Designing a minibinder against a putative quinol monooxygenase

The target is a putative quinol monooxygenase from Actinomycetes.

Target sequence: MPDPSRDGRPRTDGTSPKATFVSINQMQPKDGQRDQLIALLTEFAVSIHAEPGCTHYSVHQAPDETGPLTIIQAYSSVEAFDEHAVWMRPNVPRLAALLAAPLRPPVLYESVPLSGNPKESLRPGPA

Starting binder sequence: NLRRDLDYFVDEEKVERLIELYRKYGDKLSEEEFKKKVMKVLDTDEENYTEGVIEALEEYFEELERQ

This is the structural model for those sequences.
């Protein structure tokens, strides 16, 4: 008799019972400080990716490398996001110093589950 | 959590001090004078950080008024 449901939910069924929480920020660098801002966000990446509840961290810009950077982070729980905030706090003044405007707090979203076959290649690999 | 935005920027102890400061002086001082008091609580002179905290503090009180 084959084991019909050892893990209970195939990854390809498109349902996710767990909530996922996404933080989206946009940050306009000061004139001449875009590379410094990218370098600082890159510096954070090691620690942020190591956070147990972090499932995604990426930084984006327009193809012409103008305008704000967009930072996308994802967490397995609101508590995991709050743990990230504890780590981030001492770094916030350094981040703000590179911005053209006051730093805004992240907006936290709960992901809405979508039916169907989500692309598995969008998920992070094993750590 | 009404304080999540503040909690992102500032430790719990400093959040409490900032809330007290805003209650006491929020509409009594000029923007510059209030910002200087906030900078002392935050132990910083970085304006983009301080102004971000002040915006989060103002939003917290606006949200309390709606509760």
């Amino acid at each position: 008799m084959p084991d019909p449901s050892r893990d209970g939910r195939p990854r390809t069924d498109g349902t996710s019972p767990k909530a996922t929480f996404v933080s989206i920020n946009q940050m306009q660098p000061k004139d001449g400080q875009r590379d410094q801002l990218i370098a600082l966000l890159t510096e954070f990446a090691v620690s942020i990716h190591a956070e147990p509840g972090c499932t995604h961290y990426s930084v984006h810009q327009a193809p012409d490398e103008t305008g704000p950077l967009t930072i996308i982070q994802a967490y397995s729980s609101v508590e995991a996001f709050d743990e990230h905030a504890v780590w981030m706090r001492p770094n916030v003044p350094r981040l703000a110093a590179l911005l053209a405007a006051p730093l805004r707090p992240p907006v936290l979203y709960e992901s809405v589950p979508l039916s169907g076959n989500p692309k598995e290649s969008l998920r992070p690999g094993p750590a | 959590n009404l304080r999540r935005d503040l909690d992102y920027f500032v430790d719990e102890e400093k959040v409490e001090r900032l809330i007290e400061l805003y209650r006491k002086y929020g509409d009594k001082l000029s923007e510059e004078e209030f910002k200087k008091k906030v900078m002392k609580v935050l132990d910083t002179d970085e304006e983009n950080y301080t102004e971000g905290v002040i915006e989060a503090l103002e939003e917290y009180f606006e949200e309390l008024e709606r509760q």

All structures and binding effects described here are computed predictions, not laboratory measurements.

The starting binder is the first baseline, and its loop residue Glu46 rests against the target's Ala96 and Ala97. Should replacing Glu46 with Asp be avoided?

Prediction: Yes, binding drops. Asp46 only grazes the two alanines. It keeps the charge but is one carbon shorter, so the likely problem is reach.

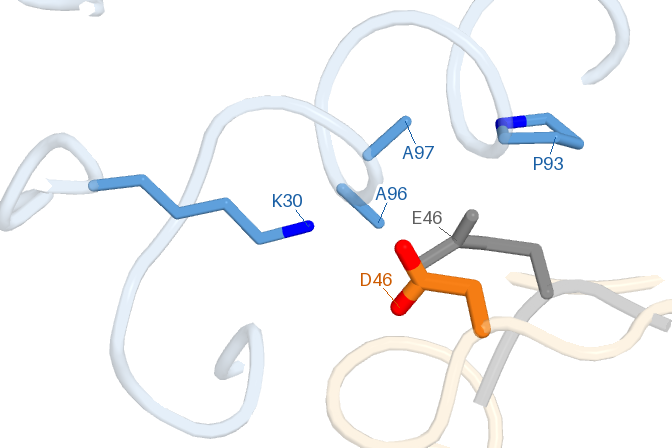
Glu46 to Asp near the target's Lys30, Pro93, Ala96 and Ala97, with the old side chain gray, the new one orange and target residues blue. In every panel, a dashed line is a polar contact in that particular model; the text counts only contacts that most of the models share.

The binder's Tyr49, in helix 4, lies against the target's Val92 and Pro93. If Tyr49 were changed to Ile, would the binder hold on more firmly?

Prediction: No, less firmly. Ile49 keeps both contacts and adds the target's Ala96, but other contacts rearrange. A branched side chain may be a poor substitute for tyrosine here, though the contacts give no clear reason.

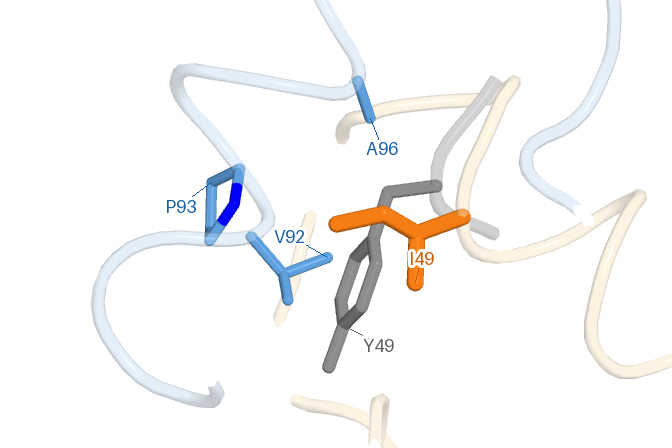
Tyr49 to Ile beside the target's Val92, Pro93 and Ala96.

In helix 1, the binder's Phe9 touches the target's Val92, Leu103, Arg104 and Pro105. Is Phe9 to Leu an upgrade or a downgrade?

Prediction: An upgrade, and this variant becomes the baseline. Leu9 touches only Pro105, which the binder's Tyr8 now reaches too. Perhaps the smaller hydrophobic side chain lets the helix settle more comfortably.

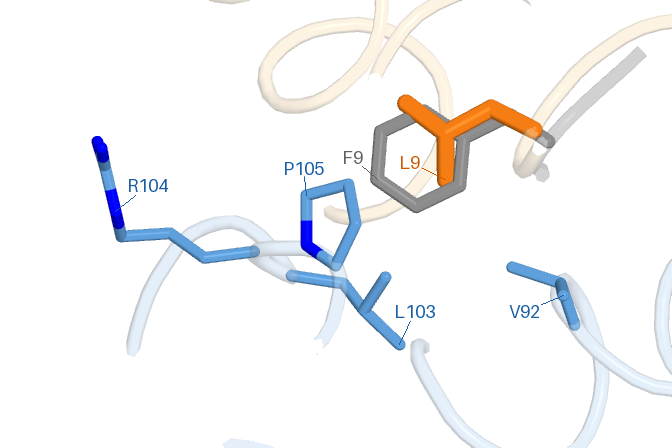
Phe9 to Leu with the target's Val92, Leu103, Arg104 and Pro105.

The binder's Arg4, in helix 1, forms a salt bridge with the target's Asp82 and touches Leu108, while its loop residue Asp11 pairs with the target's Arg89. Where does Arg4 to Ser with Asp11 to Leu land relative to the baseline?

Prediction: Far below it. Ser4 makes no lasting contact, and Leu11 merely leans on Arg89. Losing both salt bridges is the likely cost, though their shares cannot be separated.

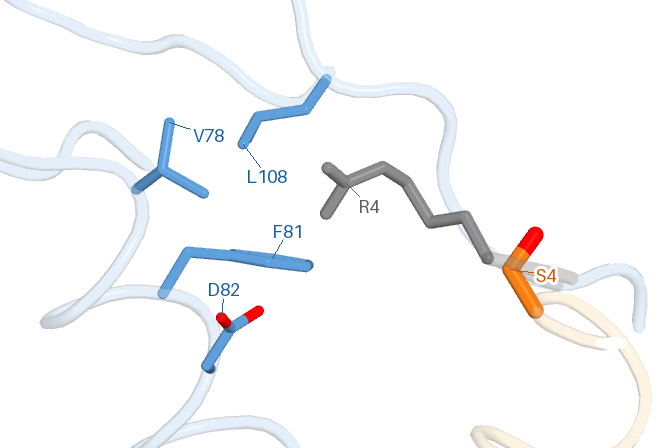
Arg4 to Ser near the target's Val78, Phe81, Asp82 and Leu108.

The binder's Tyr8, in helix 1, sits among the target's Phe81, Ala85, Met88, Pro105 and Pro106. Its Asp11 pairs with the target's Arg89, and its Tyr49 covers Val92 and Pro93. Would a variant built with Tyr8 to Met, Asp11 to Glu and Tyr49 to Trp beat the baseline?

Prediction: Probably not; it falls far short, with no reliable bound arrangement. Disturbing both tyrosines at once may undo too much hydrophobic fit.

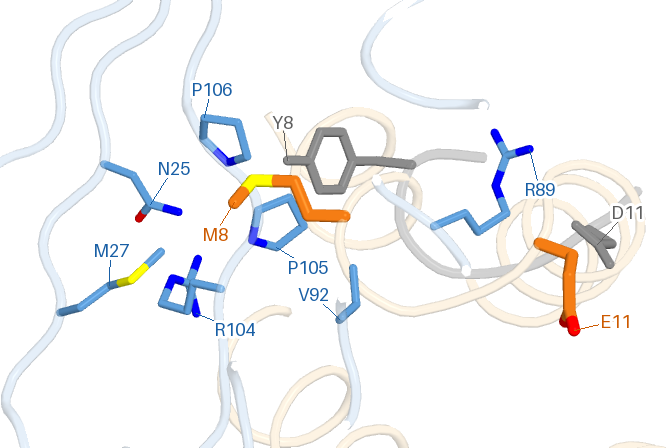
Tyr8 to Met and Asp11 to Glu, overlaid on the baseline pose near the target's Met27, Arg89, Val92 and Pro105.

In helix 4, the binder's Glu55 touches the target's Pro102 and forms a salt bridge with Arg104, while its Ala56 has no regular partner. Should Glu55 to Ile with Ala56 to Ser be avoided?

Prediction: No, the pair boosts binding and joins the baseline. Ile55 lies against Pro102 and Arg104, and both Ser56 and the backbone of the binder's Gly52 hydrogen-bond to Arg104. Nonpolar contact plus hydrogen bonds seems to outweigh the lost salt bridge.

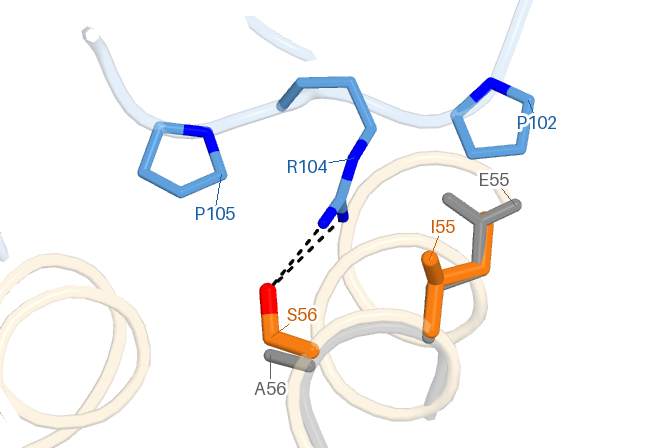
Glu55 to Ile and Ala56 to Ser with the target's Pro102, Arg104 and Pro105.

The binder's Asn48, in helix 4, touches the target's Ala96, Ala101 and Pro102 and hydrogen-bonds to the backbone at Leu99 and Leu103. Its Arg4 meets the target's Phe81 and Asp82, and its Ser56 bonds to Arg104. Would Arg4 to Leu, Asn48 to Asp and Ser56 to Ala together give a firmer hold?

Prediction: No, a much weaker one. The binder shifts: Leu4 meets the target's Pro105, Asp48 meets Lys30 and Ala97, Ala56 has no partner, and Tyr8 leaves Phe81, Ala85 and Met88. Removing several polar anchors probably lets it slide.

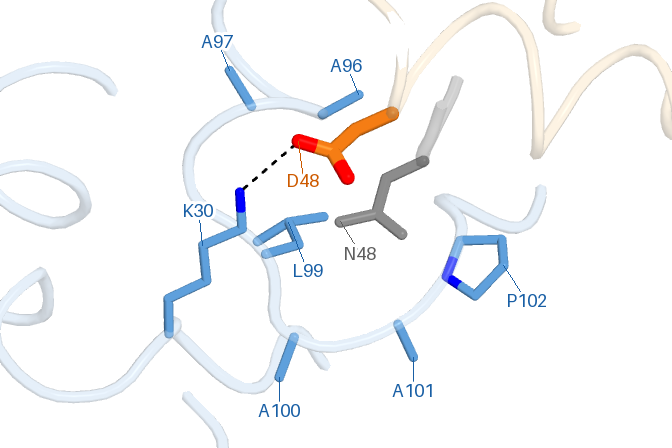
Asn48 to Asp near the target's Lys30, Ala96, Ala97 and Leu99 through Pro102.

The binder's Asp11 now only brushes the target's Arg89, and its Lys14 and Lys36, in helices 2 and 3, make no lasting target contact. Is Asp11 to Pro with Lys14 to Asp and Lys36 to Glu an upgrade or a downgrade?

Prediction: Neither; it is a sideways move, and the baseline stays. Pro11 rests on Arg89, while the reversed charges remain out of contact, which probably explains the tolerance.

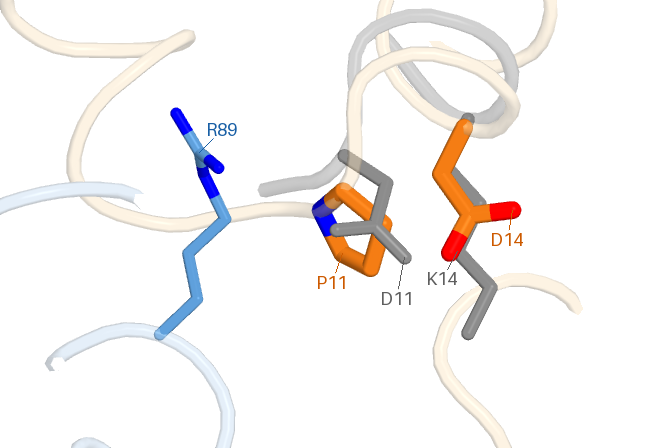
Asp11 to Pro and Lys14 to Asp, with the target's Arg89.

The binder's Arg4 lies against the target's Phe81 and pairs with Asp82. Where does Arg4 to Ile alone land relative to the baseline?

Prediction: Far below it. Ile4 finds no partner, and the binder's Gly52 and Ser56 lose their bonds to the target's Arg104. Arginine's length and positive tip appear to steady the whole interface.

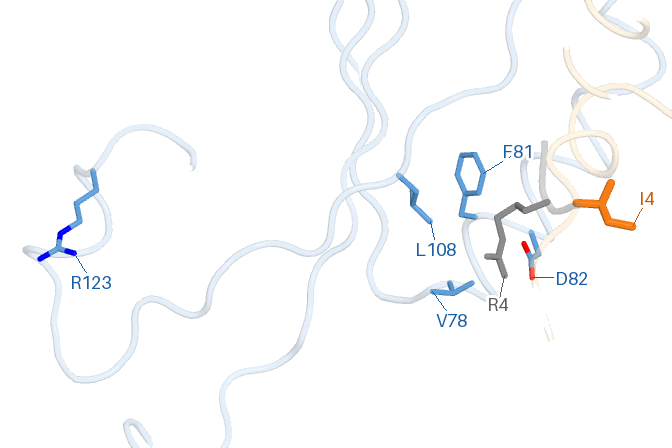
Arg4 to Ile near the target's Val78, Phe81, Asp82 and Leu108.

The binder's Arg4 meets the target's Phe81 and Asp82, its Glu46 meets Ala96 and Ala97, and its Glu51, in helix 4, touches Pro102. Would combining Arg4 to Gln, Glu46 to Asp and Glu51 to Arg beat the baseline?

Prediction: Probably not; it falls short. Arg51 keeps Pro102, and Asp46 keeps Ala97 and pairs with the target's Lys30, but Gln4 loses contact. The new salt bridge apparently cannot offset the losses.

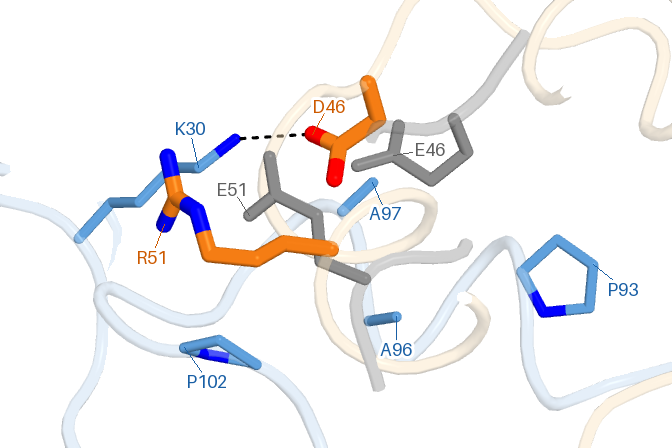
Glu46 to Asp and Glu51 to Arg with the target's Lys30, Ala96, Ala97 and Pro102.

The binder's Asp5, in helix 1, touches the target's Pro105, its Tyr8 fills the patch between Phe81 and Pro106, and its Ser56 bonds to Arg104. Should Asp5 to Glu with Tyr8 to Phe and Ser56 to Asp be avoided?

Prediction: Yes, binding drops. Glu5 and Asp56 both touch Pro105 and form salt bridges with Arg104, and Phe8 keeps the tyrosine's contacts while adding the target's His84. The binder's Arg4 does leave Phe81, but these contacts do not readily explain the decline.

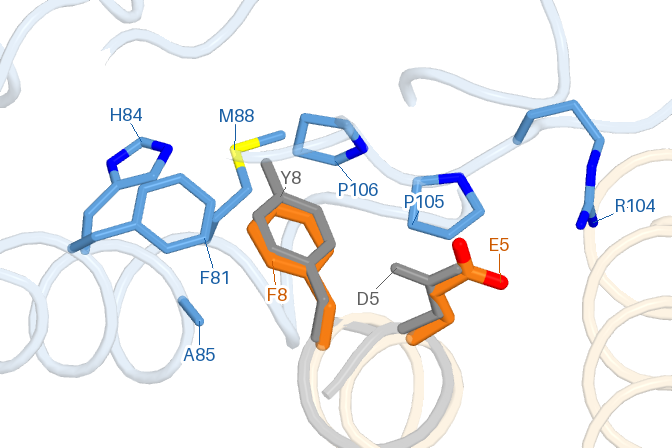
Tyr8 to Phe and Asp5 to Glu among the target's Phe81, His84, Met88, Arg104 and Pro105.

With the binder's Arg4 on the target's Phe81 and Asp82, and its Glu46 on Ala96 and Ala97, would Arg4 to Met plus Glu46 to Tyr tighten the hold?

Prediction: No, it loosens greatly, and no dependable complex emerges. Methionine cannot form the salt bridge, and tyrosine may be too bulky beside the alanines.

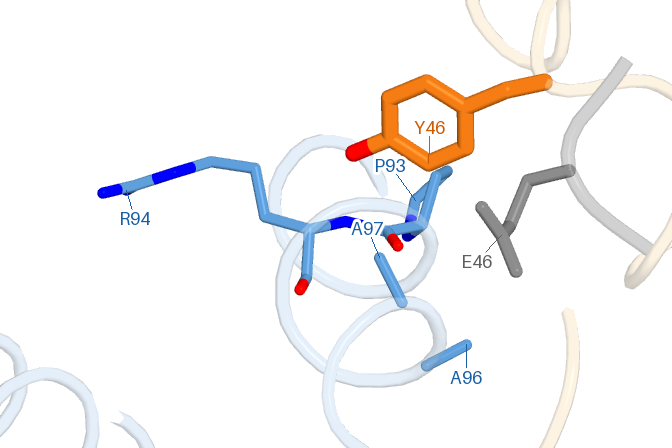
Glu46 to Tyr, overlaid on the baseline pose near the target's Pro93, Arg94, Ala96 and Ala97.

The binder's Asn48 nestles against the target's Ala96 and the loop from Leu99 to Leu103, while its Ile55 covers Pro102 and Arg104. Is Asn48 to Trp with Ile55 to Asp an upgrade or a downgrade?

Prediction: A downgrade. Trp48 keeps both hydrogen bonds and touches Ala100 through Pro102. Asp55 scarcely reaches Pro102, and the binder's Gly52 and Ser56 release Arg104, so position 55 is the likelier cause, though it is not isolated.

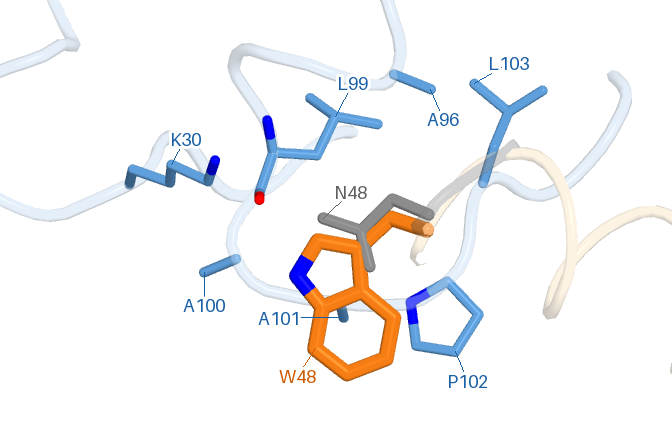
Asn48 to Trp beside the target's Ala96 and Leu99 through Leu103.

The binder's Tyr8 touches the target's Phe81, Ala85, Met88, Pro105 and Pro106. Where does Tyr8 to Asn land relative to the baseline?

Prediction: Far below it, with no trustworthy placement on the target. A small polar side chain presumably leaves this broad hydrophobic patch unfilled.

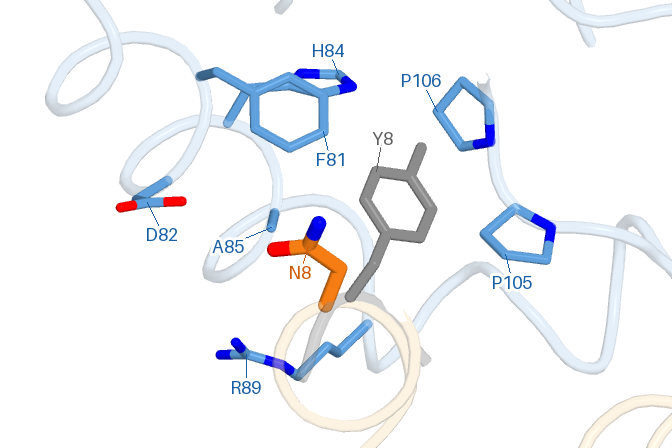
Tyr8 to Asn, overlaid on the baseline pose near the target's Phe81, Ala85, Pro105 and Pro106.

The binder's Tyr49 rests on the target's Val92 and Pro93. Assuming the Tyr49 to Phe variant were built, would it beat the baseline?

Prediction: Probably not; it falls far short. Phe49 keeps both contacts, yet the binder's Arg4, Glu46 and Gly52 lose the target's Phe81, Ala96 and Arg104, respectively. The hydroxyl seems to matter, although no target bond accounts for it.

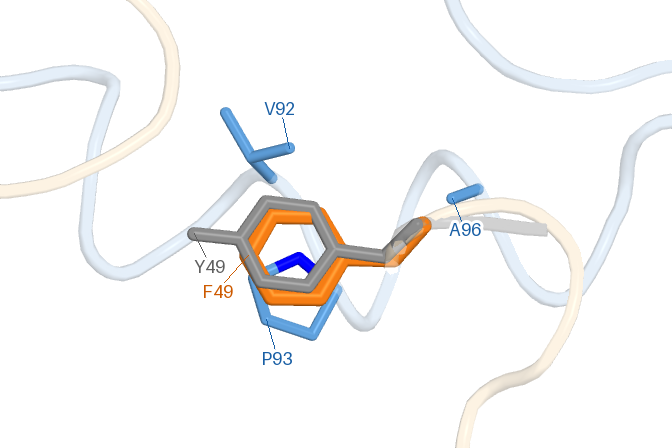
Tyr49 to Phe with the target's Val92, Pro93 and Ala96.

The binder's Tyr8 occupies the target's Phe81 patch, its Glu46 touches Ala96 and Ala97, and its Glu51 touches Pro102. Should Tyr8 to Trp with Glu46 to Gln and Glu51 to Asn be avoided?

Prediction: Not necessarily; it is neutral, and the baseline stays. All three keep their contacts and Trp8 adds the target's Val92, while the binder's Arg4 loses its salt bridge. Gains and losses may cancel.

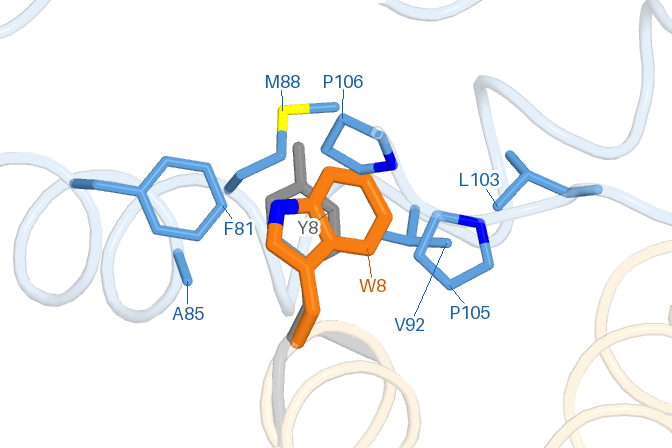
Tyr8 to Trp among the target's Phe81, Ala85, Met88, Val92, Pro105 and Pro106.

The binder's Arg4 meets the target's Phe81 and Asp82, its Asp5 touches Pro105, and its Glu46 touches Ala96 and Ala97. Would Arg4 to Lys, Asp5 to Ile and Glu46 to Tyr give a firmer hold?

Prediction: No, a far weaker one. Lys4 keeps Asp82 but loses Phe81, Ile5 only skims Pro105, and Tyr46 trades Ala96 for Pro93. Preserving the salt bridge seems insufficient when the surrounding fit suffers.

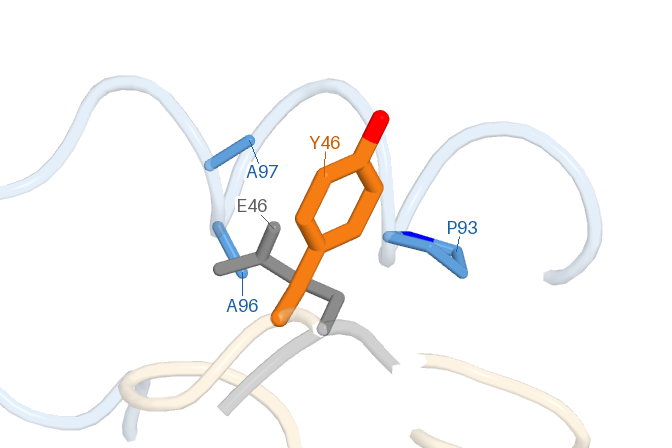
Glu46 to Tyr beside the target's Pro93, Ala96 and Ala97.

The binder's Asp5 touches the target's Pro105, while its Asp7, in helix 1, and loop residue Val10 make backbone hydrogen bonds to the target's Arg89. Is Asp5 to Asn with Asp7 to Asn and Val10 to Ala an upgrade or a downgrade?

Prediction: An upgrade, and it becomes the baseline. Both asparagines keep their predecessors' contacts, Ala10 only grazes Arg89, and the binder's Leu9 leaves Pro105. The contacts do not explain the gain, though shedding two negative charges may help.

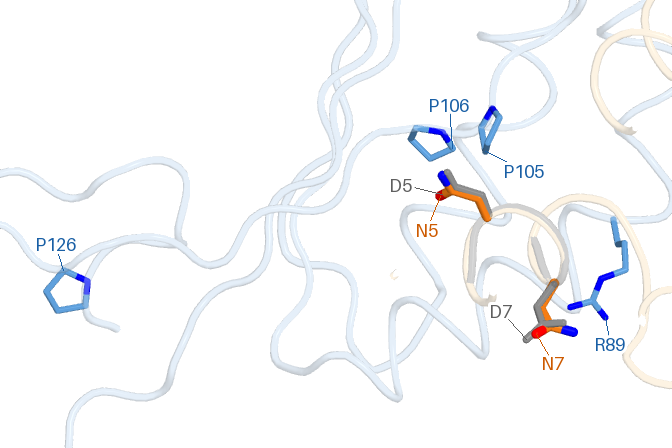
Asp5 to Asn and Asp7 to Asn near the target's Arg89, Pro105 and Pro106.

The best design overall carries Asp5 to Asn, Asp7 to Asn, Phe9 to Leu, Val10 to Ala, Glu55 to Ile and Ala56 to Ser. It is predicted to bind far better than the start, with a confidently modelled interface.

Final binder sequence: NLRRNLNYLADEEKVERLIELYRKYGDKLSEEEFKKKVMKVLDTDEENYTEGVIISLEEYFEELERQ

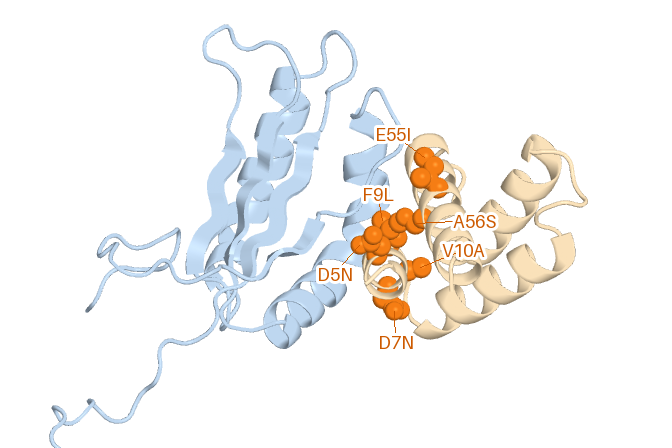
The final complex, with the target pale blue, the binder pale orange and side chains that differ from the start as orange spheres.

What does this target want from a binder? In helix 1, the predictions favor arginine at position 4, against the target's Phe81 and Asp82, and a large aromatic at 8, over Phe81, Ala85, Met88, Pro105 and Pro106. Leucine does better than phenylalanine at 9, and asparagines at 5 and 7 do well together with alanine at 10.

Further along, they favor glutamate's length at 46, beside the target's Ala96 and Ala97, asparagine at 48 to bond with the target's loop backbone, and tyrosine at 49, on Val92 and Pro93. Ile55 with Ser56 suits the target's Pro102 and Arg104, and the binder's Gly52 and Glu59 also engage that arginine.

The predictions argue against replacing the binder's Arg4 or Tyr49, putting a small polar residue at 8, or shortening Glu46. Extra contacts and new salt bridges alone are no guarantee of better predicted binding.